# Shaping an antibody against a Cro/CI family regulator

The target is a transcriptional regulator of the Cro/CI family from Burkholderiales, or possibly one domain of it.

Target sequence: MVLFDFTEWCNLAGMDQLKKFLMAMPVTERRAFAARCGTSYAFLRNVVYGQRTPGEKLCVAIWRESGGVVTRQVLRPNDWQDIWPELAQQTEIA

Starting antibody Fv: VH: QITLKESGPTLVKPTQTLTLTCTFSGFSLDDVRDAVSWIRQPPGKALEWLASILYKDKKLNNPSLKSRLTVTKDTSKNQVVLTMTNMDPVDTATYYCARVKLDFGGFPFLDVWGQGTLVTVSS VL: DIQMTQSPSSLSTSVGDRVTITCRASQGIRNYLAWYQQKPGKAPKLLIYAANKLFSGVASRFSGSGSGTDFTFTISSLQPEDVATYFCQQSTRSPLTFGQGTKLEIK

The two are predicted to dock like this:
């Protein structure tokens, strides 16, 4: 069993949020969503299972196309503050 | 309304095992963004984090105490149980359970605390 | 482990005064810093999280600032009900660690 850290909790939460969003729709719609984000559903599955980190543009696309349900912060939990420092000024709680 | 309450013995003898139960309401540990933590405070001293448990039984233990601590949950009862072995008088403290929330920015914060229970370890 | 050091250890001041408490982390913790208030015999209460974000329902006279290793907690105008001990806490990595506290009293 891998040692679990609070930092790893953030990674798990981000992957779970994207997973739940995708699993709420049929596979055909998942593929259409991925295409609107400029990627494939196969790539999004790799993100869900922690095999790949989505690039900055893809994070924005997922956030936009999910209507904000999947946030940029959860997709890049270890470095979103370096990419989008303006988001650190918000007082938002989910 | 979210609440947590600690229960268990208030007096324990040295070398015995302490078992404390945190009973909570108003949230469940089925949400990946919720956790329950155990924190203690010896009289007049700083708070010390002991352990946390998350959804799917993911666990974090304070490394300095990890061999003595076990944390488990029963989601059907909304309970988290802390077990701490080989108690010593230096473990005398008020023991708290608290809800930890993970916001969308990835910041964990302890937003709701139980009232605490004083556990005295003496012969 | 990341050690959190608060200054001062105690402070006595007057109603209406500005209060400033500092917290230094032994390593960089970005903005993973929270401030808690604890009154005698009570559990801590969250005031500030993410260094500068006011928790819901907390009075606006409380604020926080800083990033990296140096953090400041401020009460803009001290009220009688603010008599308490204040703690900082980091959450960037395990184990979670707390400052030793600052005891605030009114003269």
């Amino acid at each position: 069993m891998v040692l679990f850290d609070f930092t790893e909790w953030c990674n798990l939460a981000g992957m779970d949020q994207l997973k739940k969003f995708l699993m709420a729709m049929p596979v055909t719609e998942r593929r259409a969503f991925a295409a609107r984000c400029g990627t494939s559903y196969a790539f999004l599955r790799n993100v869900v299972y922690g095999q790949r980190t989505p690039g900055e543009k893809l994070c924005v696309a997922i956030w936009r196309e999910s209507g904000g349900v999947v946030t940029r912060q959860v997709l890049r939990p270890n470095d979103w503050q370096d990419i989008w420092p303006e988001l650190a000024q918000q007082t938002e709680i989910a | 309304q979210i609440t947590l309450k600690e229960s268990g013995p208030t007096l324990v003898k040295p070398t015995q095992t302490l078992t404390l139960t945190c009973t909570f309401s108003g949230f469940s540990l089925d949400d990946v963004r919720d956790a329950v933590s155990w924190i203690r405070q010896p009289p007049g001293k700083a708070l010390e984090w002991l352990a946390s448990i998350l959804y799917k039984d993911k666990k974090l233990n304070n490394p300095s105490l990890k061999s003595r601590l076990t944390v488990t949950k029963d989601t059907s009862k909304n309970q988290v149980v802390l077990t701490m072995t080989n108690m010593d008088p230096v473990d005398t403290a008020t023991y708290y359970c608290a809800r930890v929330k993970l916001d969308f920015g990835g910041f964990p914060f302890l937003d709701v605390w139980g009232q605490g229970t004083l556990v005295t370890v003496s012969s | 482990d990341i050690q959190m050091t608060q200054s001062p250890s105690s402070l006595s001041t007057s109603v209406g005064d500005r209060v400033t408490i500092t917290c230094r982390a032994s390593q960089g913790i970005r903005n993973y810093l929270a401030w808690y208030q604890q009154k005698p015999g009570k559990a801590p209460k969250l005031l500030i999280y993410a260094a500068n974000k006011l928790f819901s329902g907390v009075a606006s006279r409380f604020s926080g600032s800083g990033s990296g290793t140096d953090f400041t907690f401020t009460i803009s105008s001290l009220q009688p009900e603010d008599v308490a001990t204040y703690f900082c806490q980091q959450s960037t990595r395990s184990p979670l660690t707390f400052g030793q506290g600052t005891k605030l009293e009114i003269k």

The site takes in a helical stretch near the target's N-terminus, roughly F4 to Q17, and helices and loops from T71 into the C-terminal tail. Numbering is sequential along each chain and follows no antibody scheme.

None of these binders has been made or tested, so every structure and binding outcome is a computed prediction. Each mutant is built on the running best, initially the starting design, and compared with it.

## Heavy-chain and light-chain loops

The starting design has no reliable pose, so we cannot say what heavy-chain Y55 or light-chain K53 touches. Does heavy-chain Y55->K / light-chain K53->T improve predicted binding?

Result: No, it's roughly neutral. The pose stays uncertain, leaving no contacts to interpret, and we keep the starting design.

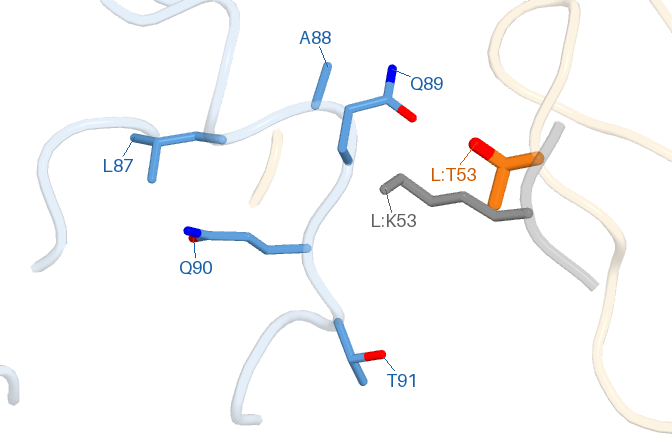
Light-chain K53->T is shown near target L87 to T91, with the old side chain gray, the new one orange and target residues blue. These views use one predicted model apiece and draw its polar contacts as dashes; the text counts only contacts that most of the models share.

Now pair that light-chain swap with one in CDR-H1, where the old contacts are equally unknown. Is predicted binding up, down or flat after heavy-chain V32->S / light-chain K53->T?

Result: Flat. Heavy-chain S32 hydrogen-bonds to target D16 and makes a backbone hydrogen bond with W9, while light-chain T53 bonds to target T91. These plausible contacts bring no clear advantage, and neither swap is kept.

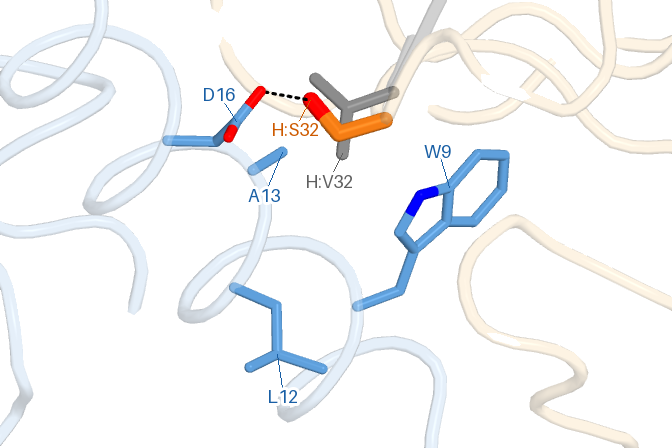
Heavy-chain V32->S is shown with target W9, L12, A13 and D16.

Heavy-chain D103 sits in CDR-H3, also without known partners. How should D103->T rank against the running best in predicted binding?

Result: Above it, and it becomes the running best. Heavy-chain T103 rests against target E92 and hydrogen-bonds to it. Aspartate would probably repel that glutamate, whereas threonine offers a hydroxyl on a small, uncharged side chain.

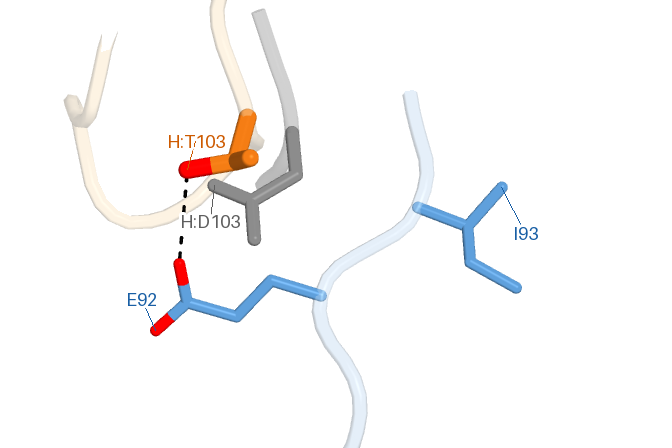
Heavy-chain D103->T is shown beside target E92 and I93.

## Around target W9 and W80

Heavy-chain R33 lies against target A13, and heavy-chain G105 makes a backbone hydrogen bond with target W80. Does R33->L / G105->K improve predicted binding?

Result: No, it makes it far worse, and no dependable pose remains. A long, charged lysine may fit poorly where glycine sat, but either swap could be responsible.

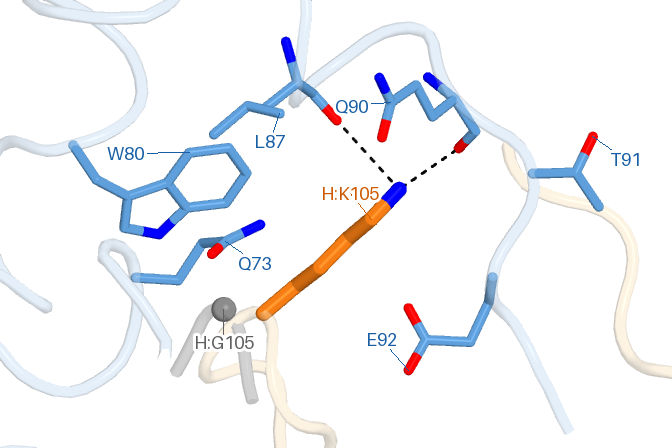
Heavy-chain G105->K is shown with target Q73, W80, L87 and E92.

Heavy-chain D34 grazes target W9, while heavy-chain L60 in CDR-H2 presses on target F4. Is predicted binding up, down or flat after D34->W / L60->T?

Result: Down, with the pose now uncertain. Threonine offers a phenylalanine less nonpolar surface than leucine does, and the new tryptophan may crowd its neighbors.

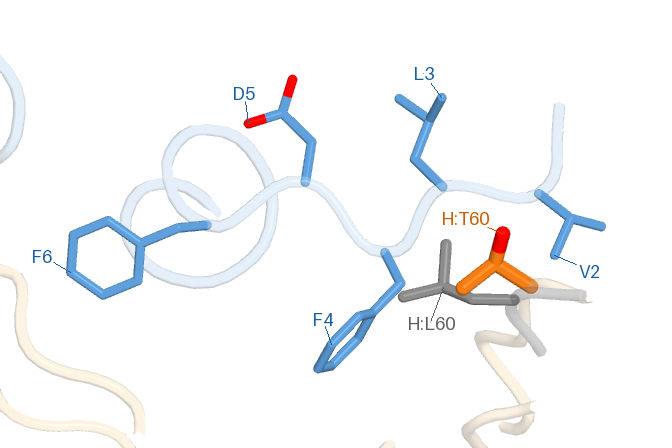
Heavy-chain L60->T is shown along target V2 to F6.

Heavy-chain V100 contacts target W9, and heavy-chain T103 holds target E92. Where should V100->I / T103->Y rank against the running best?

Result: Far below it in predicted binding, with no trustworthy pose. Replacing the helpful threonine with a bulky ring is a likely cause, though the isoleucine may contribute.

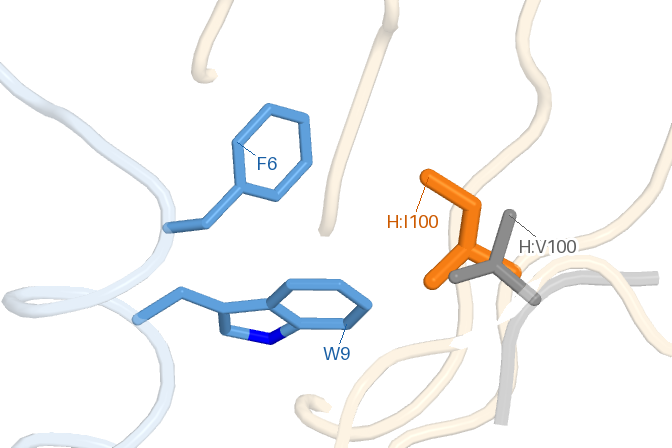
Heavy-chain V100->I is shown with target F6 and W9.

Heavy-chain V32 nestles among target L12, A13 and D16, and heavy-chain L54 leans on target W9. Does V32->S / L54->T improve predicted binding?

Result: No, it makes it worse, and the antibody's placement is unclear. The serine appeared earlier in a neutral mutant, so suspicion leans toward the loss of leucine against the target's tryptophan.

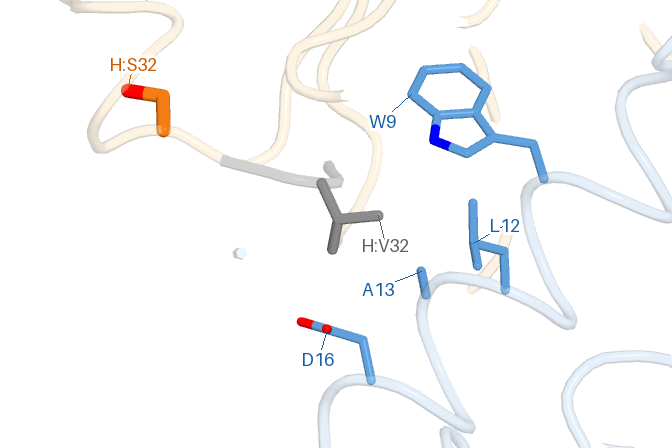
Heavy-chain V32->S is laid onto the earlier design's pose beside target W9, L12, A13 and D16.

Heavy-chain R33 meets target A13, heavy-chain V100 meets target W9, and heavy-chain F104 covers target V74 and A94. Is predicted binding up, down or flat after R33->G / V100->P / F104->L?

Result: Sharply down, with no reliable pose to inspect. Glycine loosens a backbone and proline constrains it, so the loops may change shape, but we cannot single out one swap.

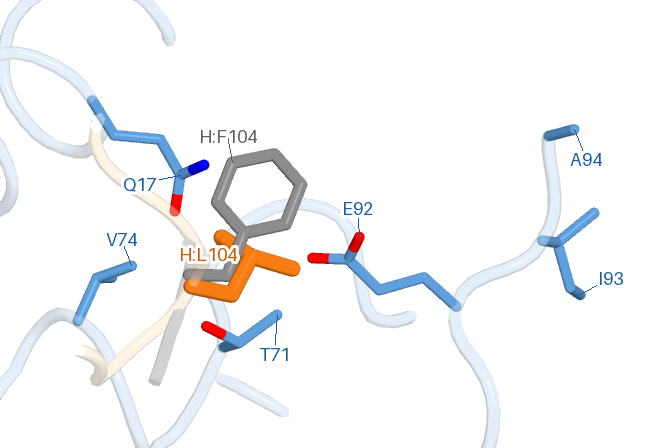
Heavy-chain F104->L is shown with target Q17, T71, V74, I93 and A94.

Heavy-chain G106 only brushes target C10, and light-chain S94 only brushes target D5 and F6. Change both, along with the arginine on target A13: how should heavy-chain R33->L / heavy-chain G106->K / light-chain S94->L rank?

Result: Far below the running best in predicted binding, again without a settled pose. Every mutant that replaces heavy-chain R33 fares much worse, though always with other swaps present. Here, burying lysine's charge could also be costly.

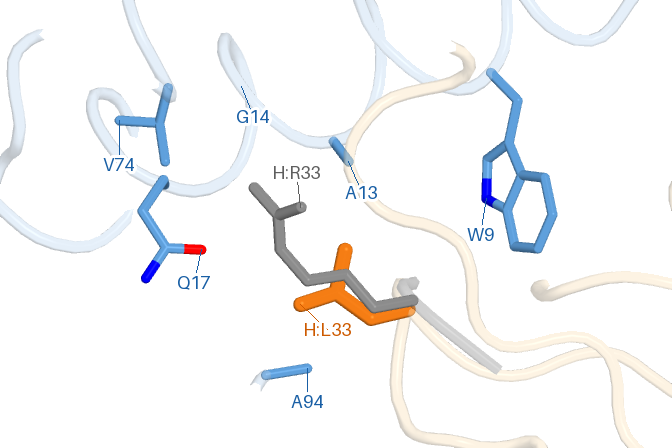
Heavy-chain R33->L is laid onto the earlier design's pose near target W9, A13, G14 and Q17.

## The light-chain edge and the heavy-chain core

Light-chain N31 in CDR-L1 hydrogen-bonds to target Q81. Does N31->R improve predicted binding?

Result: No, it's roughly neutral, so the asparagine stays. The arginine gives up the bond and just skims target Q81 and A88, which suggests that this bond contributes little.

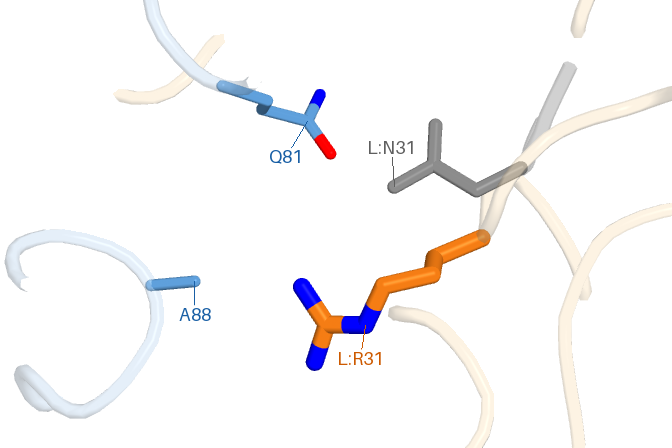
Light-chain N31->R is shown with target Q81 and A88.

Recall that heavy-chain V32 sits by target L12, A13 and D16, heavy-chain G105 bonds to target W80, and heavy-chain G106 hardly reaches target C10. Is predicted binding up, down or flat after V32->S / G105->S / G106->M?

Result: Up, and all three swaps are carried forward. Heavy-chain S32 adds a hydrogen bond to target D16, and heavy-chain S105 bonds to target Q73 and E92, with both keeping their backbone bonds. Heavy-chain M106 settles against target C10, V74 and P77.

Small hydroxyls seem to suit the polar spots, and flexible methionine a nonpolar patch where lysine would be less welcome. Nearby contacts shift as well, so the credit belongs to the set.

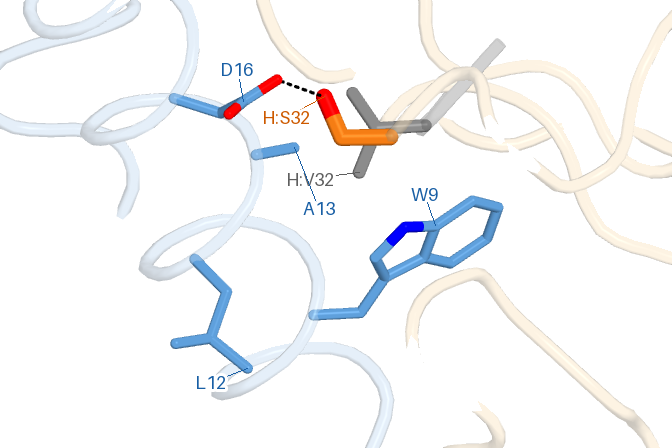
Heavy-chain V32->S is shown against target W9, L12, A13 and D16.

Heavy-chain K58 in CDR-H2 rests on target F4, and heavy-chain V100 still touches target W9. How should K58->R / V100->L rank in predicted binding?

Result: Above the running best, which it replaces. Heavy-chain R58 lies along target M1, L3 and L12, and heavy-chain L100 reaches target F6 as well as W9. Heavy-chain K59 pairs backbone to backbone with target M1 and L3, although heavy-chain Y55 loses target L12. Leucine may fit the aromatic pair better than valine, isoleucine or proline, but no mutant tests that alone.

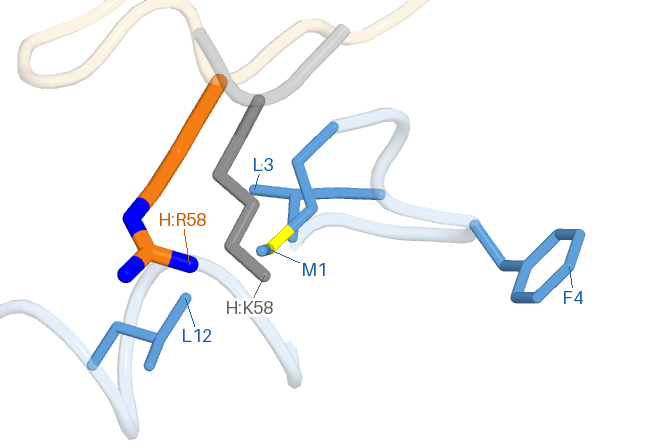
Heavy-chain K58->R is shown with target M1, L3, F4 and L12.

Light-chain R30 hydrogen-bonds to the backbone of target N78, and light-chain N31 to target Q81. Does R30->K / N31->R improve predicted binding?

Result: No, it makes it far worse. Yet light-chain K30 keeps the bond to target N78, and light-chain R31 rests on target A88, so the contacts do not explain so large a drop. Since N31->R was neutral in an earlier background, R30->K or the combination is the likelier cause.

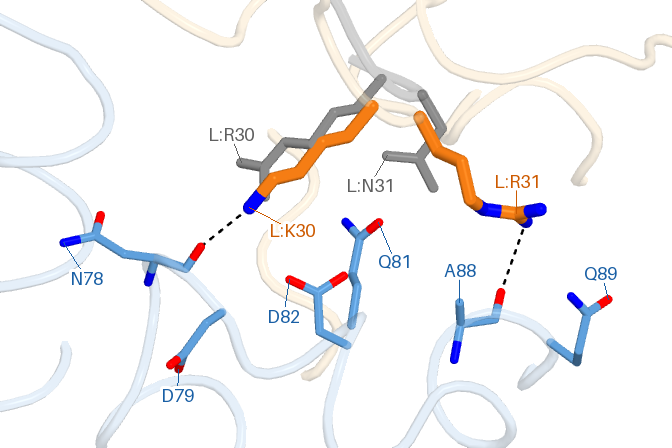
Light-chain R30->K / N31->R is shown with target N78, Q81, D82 and A88.

## CDR-H3 and its neighbors

Heavy-chain F104 now lies on target I93 and A94, while heavy-chain F109 has no lasting contact with the target. Is predicted binding up, down or flat after F104->G / F109->V?

Result: Up, and both swaps join the running best. Heavy-chain G104 makes a backbone hydrogen bond with target E92. Elsewhere, heavy-chain R33 bonds to target Q17, heavy-chain Y55 regains target L12, heavy-chain R58 shifts to target F4, and heavy-chain K56 no longer sits near the like-charged target K19.

Shedding bulk may let the loop settle closer to the target's tail. The valine could also help indirectly by reshaping the loop's base.

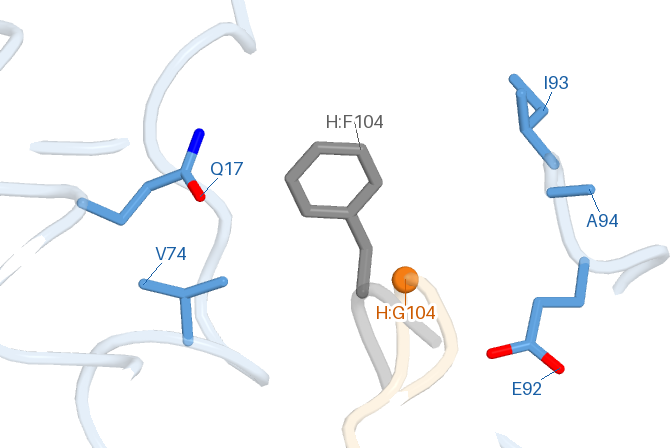
Heavy-chain F104->G is shown with target Q17, V74, E92, I93 and A94.

Heavy-chain G104 and S105 both hydrogen-bond to target E92, and the serine also touches and bonds to target W80. Where should G104->Y / S105->W rank in predicted binding?

Result: Below the running best. Heavy-chain Y104 contacts target T71 and I93, and heavy-chain W105 spreads across target Q73, W80, L87 and the tail. However, the glycine's bond and the serine's side-chain bond to target E92 disappear, as does the bond from heavy-chain R33 to target Q17. The broader packing apparently fails to repay those losses.

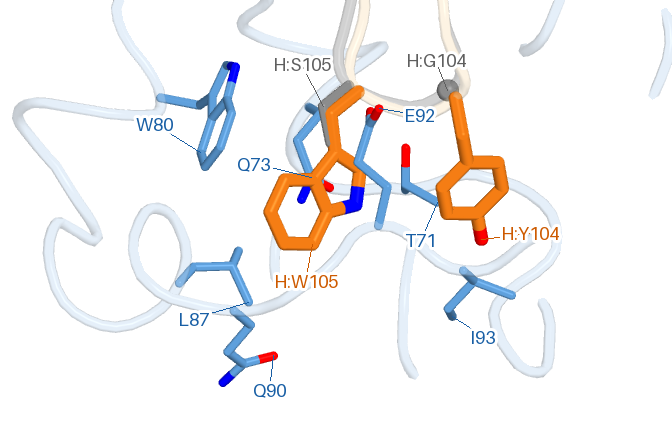
Heavy-chain G104->Y / S105->W is shown with target T71, Q73, W80, E92 and I93.

Take heavy-chain S105 by itself, with its hold on target W80 and E92. Does S105->T improve predicted binding?

Result: No, it makes it worse. Threonine keeps the backbone bond with target W80 and touches Q73, but loses the bonds to E92. Its extra methyl group probably prevents the hydroxyl and backbone from sitting as serine's do.

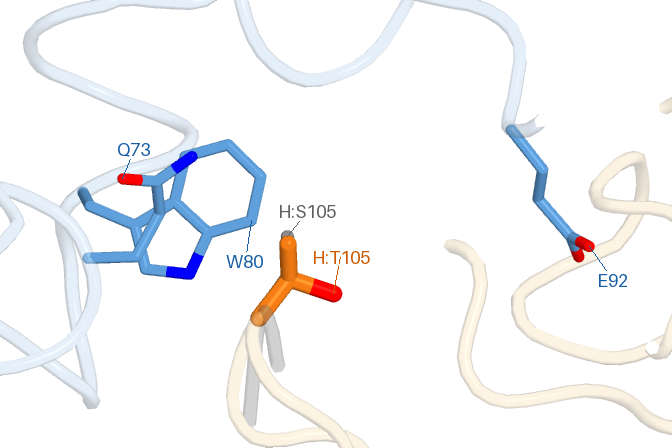
Heavy-chain S105->T is shown with target Q73, W80 and E92.

Heavy-chain L100 sits against target F6 and W9, while light-chain Y32 has only glancing contact with target P77 and Q81. Is predicted binding up, down or flat after heavy-chain L100->Y / light-chain Y32->T?

Result: Down, so the running best stands. Heavy-chain Y100 touches the same rings, and light-chain T32 makes no persistent contact. The bond from heavy-chain R33 to target Q17 goes, but light-chain R30 gains a salt bridge to target D82, so the contacts give no clear explanation.

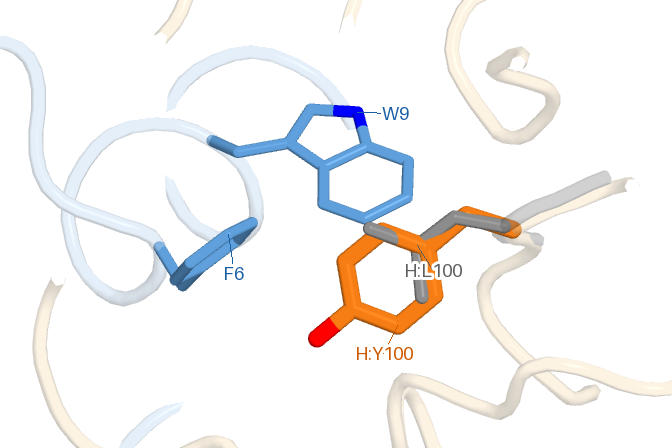
Heavy-chain L100->Y is shown with target F6 and W9.

## The whole interface

The overall best carries heavy-chain V32->S / K58->R / V100->L / D103->T / F104->G / G105->S / G106->M / F109->V and an unchanged light chain. It ranks far above the start in predicted binding, and its interface is modelled with confidence.

Final design: VH: QITLKESGPTLVKPTQTLTLTCTFSGFSLDDSRDAVSWIRQPPGKALEWLASILYKDRKLNNPSLKSRLTVTKDTSKNQVVLTMTNMDPVDTATYYCARLKLTGSMFPVLDVWGQGTLVTVSS VL: DIQMTQSPSSLSTSVGDRVTITCRASQGIRNYLAWYQQKPGKAPKLLIYAANKLFSGVASRFSGSGSGTDFTFTISSLQPEDVATYFCQQSTRSPLTFGQGTKLEIK

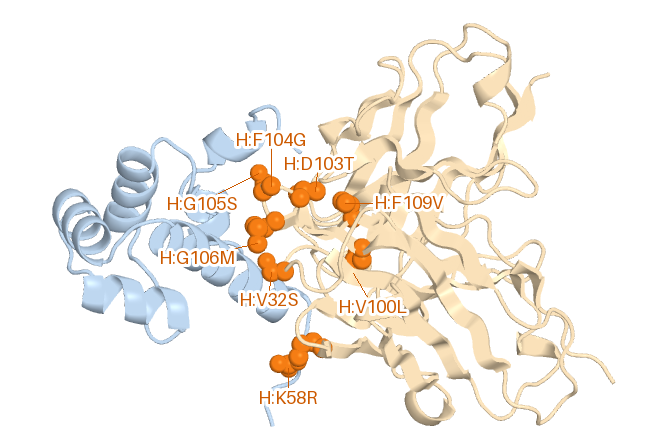
The final complex is shown with the target pale blue, the binder pale orange and side chains that differ from the start as orange spheres.

So what does this target want? The predictions favor nonpolar cover for target F4, F6 and W9, supplied by leucines at heavy-chain 54, 60, 100 and 102 and light-chain 96. Next to them, heavy-chain M106 spans both parts of the site, from target C10 and A13 to V74 and P77.

At target E92, they favor small, uncharged residues that can hydrogen-bond: heavy-chain T103, G104 and S105. The threonine and serine have the cleanest support, since single swaps test each. Polar partners complete the rim, with heavy-chain S32, R33 and R58 meeting target D16, Q17 and E8 respectively, and light-chain R30 meeting the backbone of target N78.

The predictions argue against aspartate at heavy-chain 103 and against side chains larger than serine at heavy-chain 105. More tentatively, because the evidence comes from combined swaps, they disfavor bulky rings at heavy-chain 103 and 104, lysine at heavy-chain 106, threonine in place of the CDR-H2 leucines, and the loss of heavy-chain R33 or light-chain R30.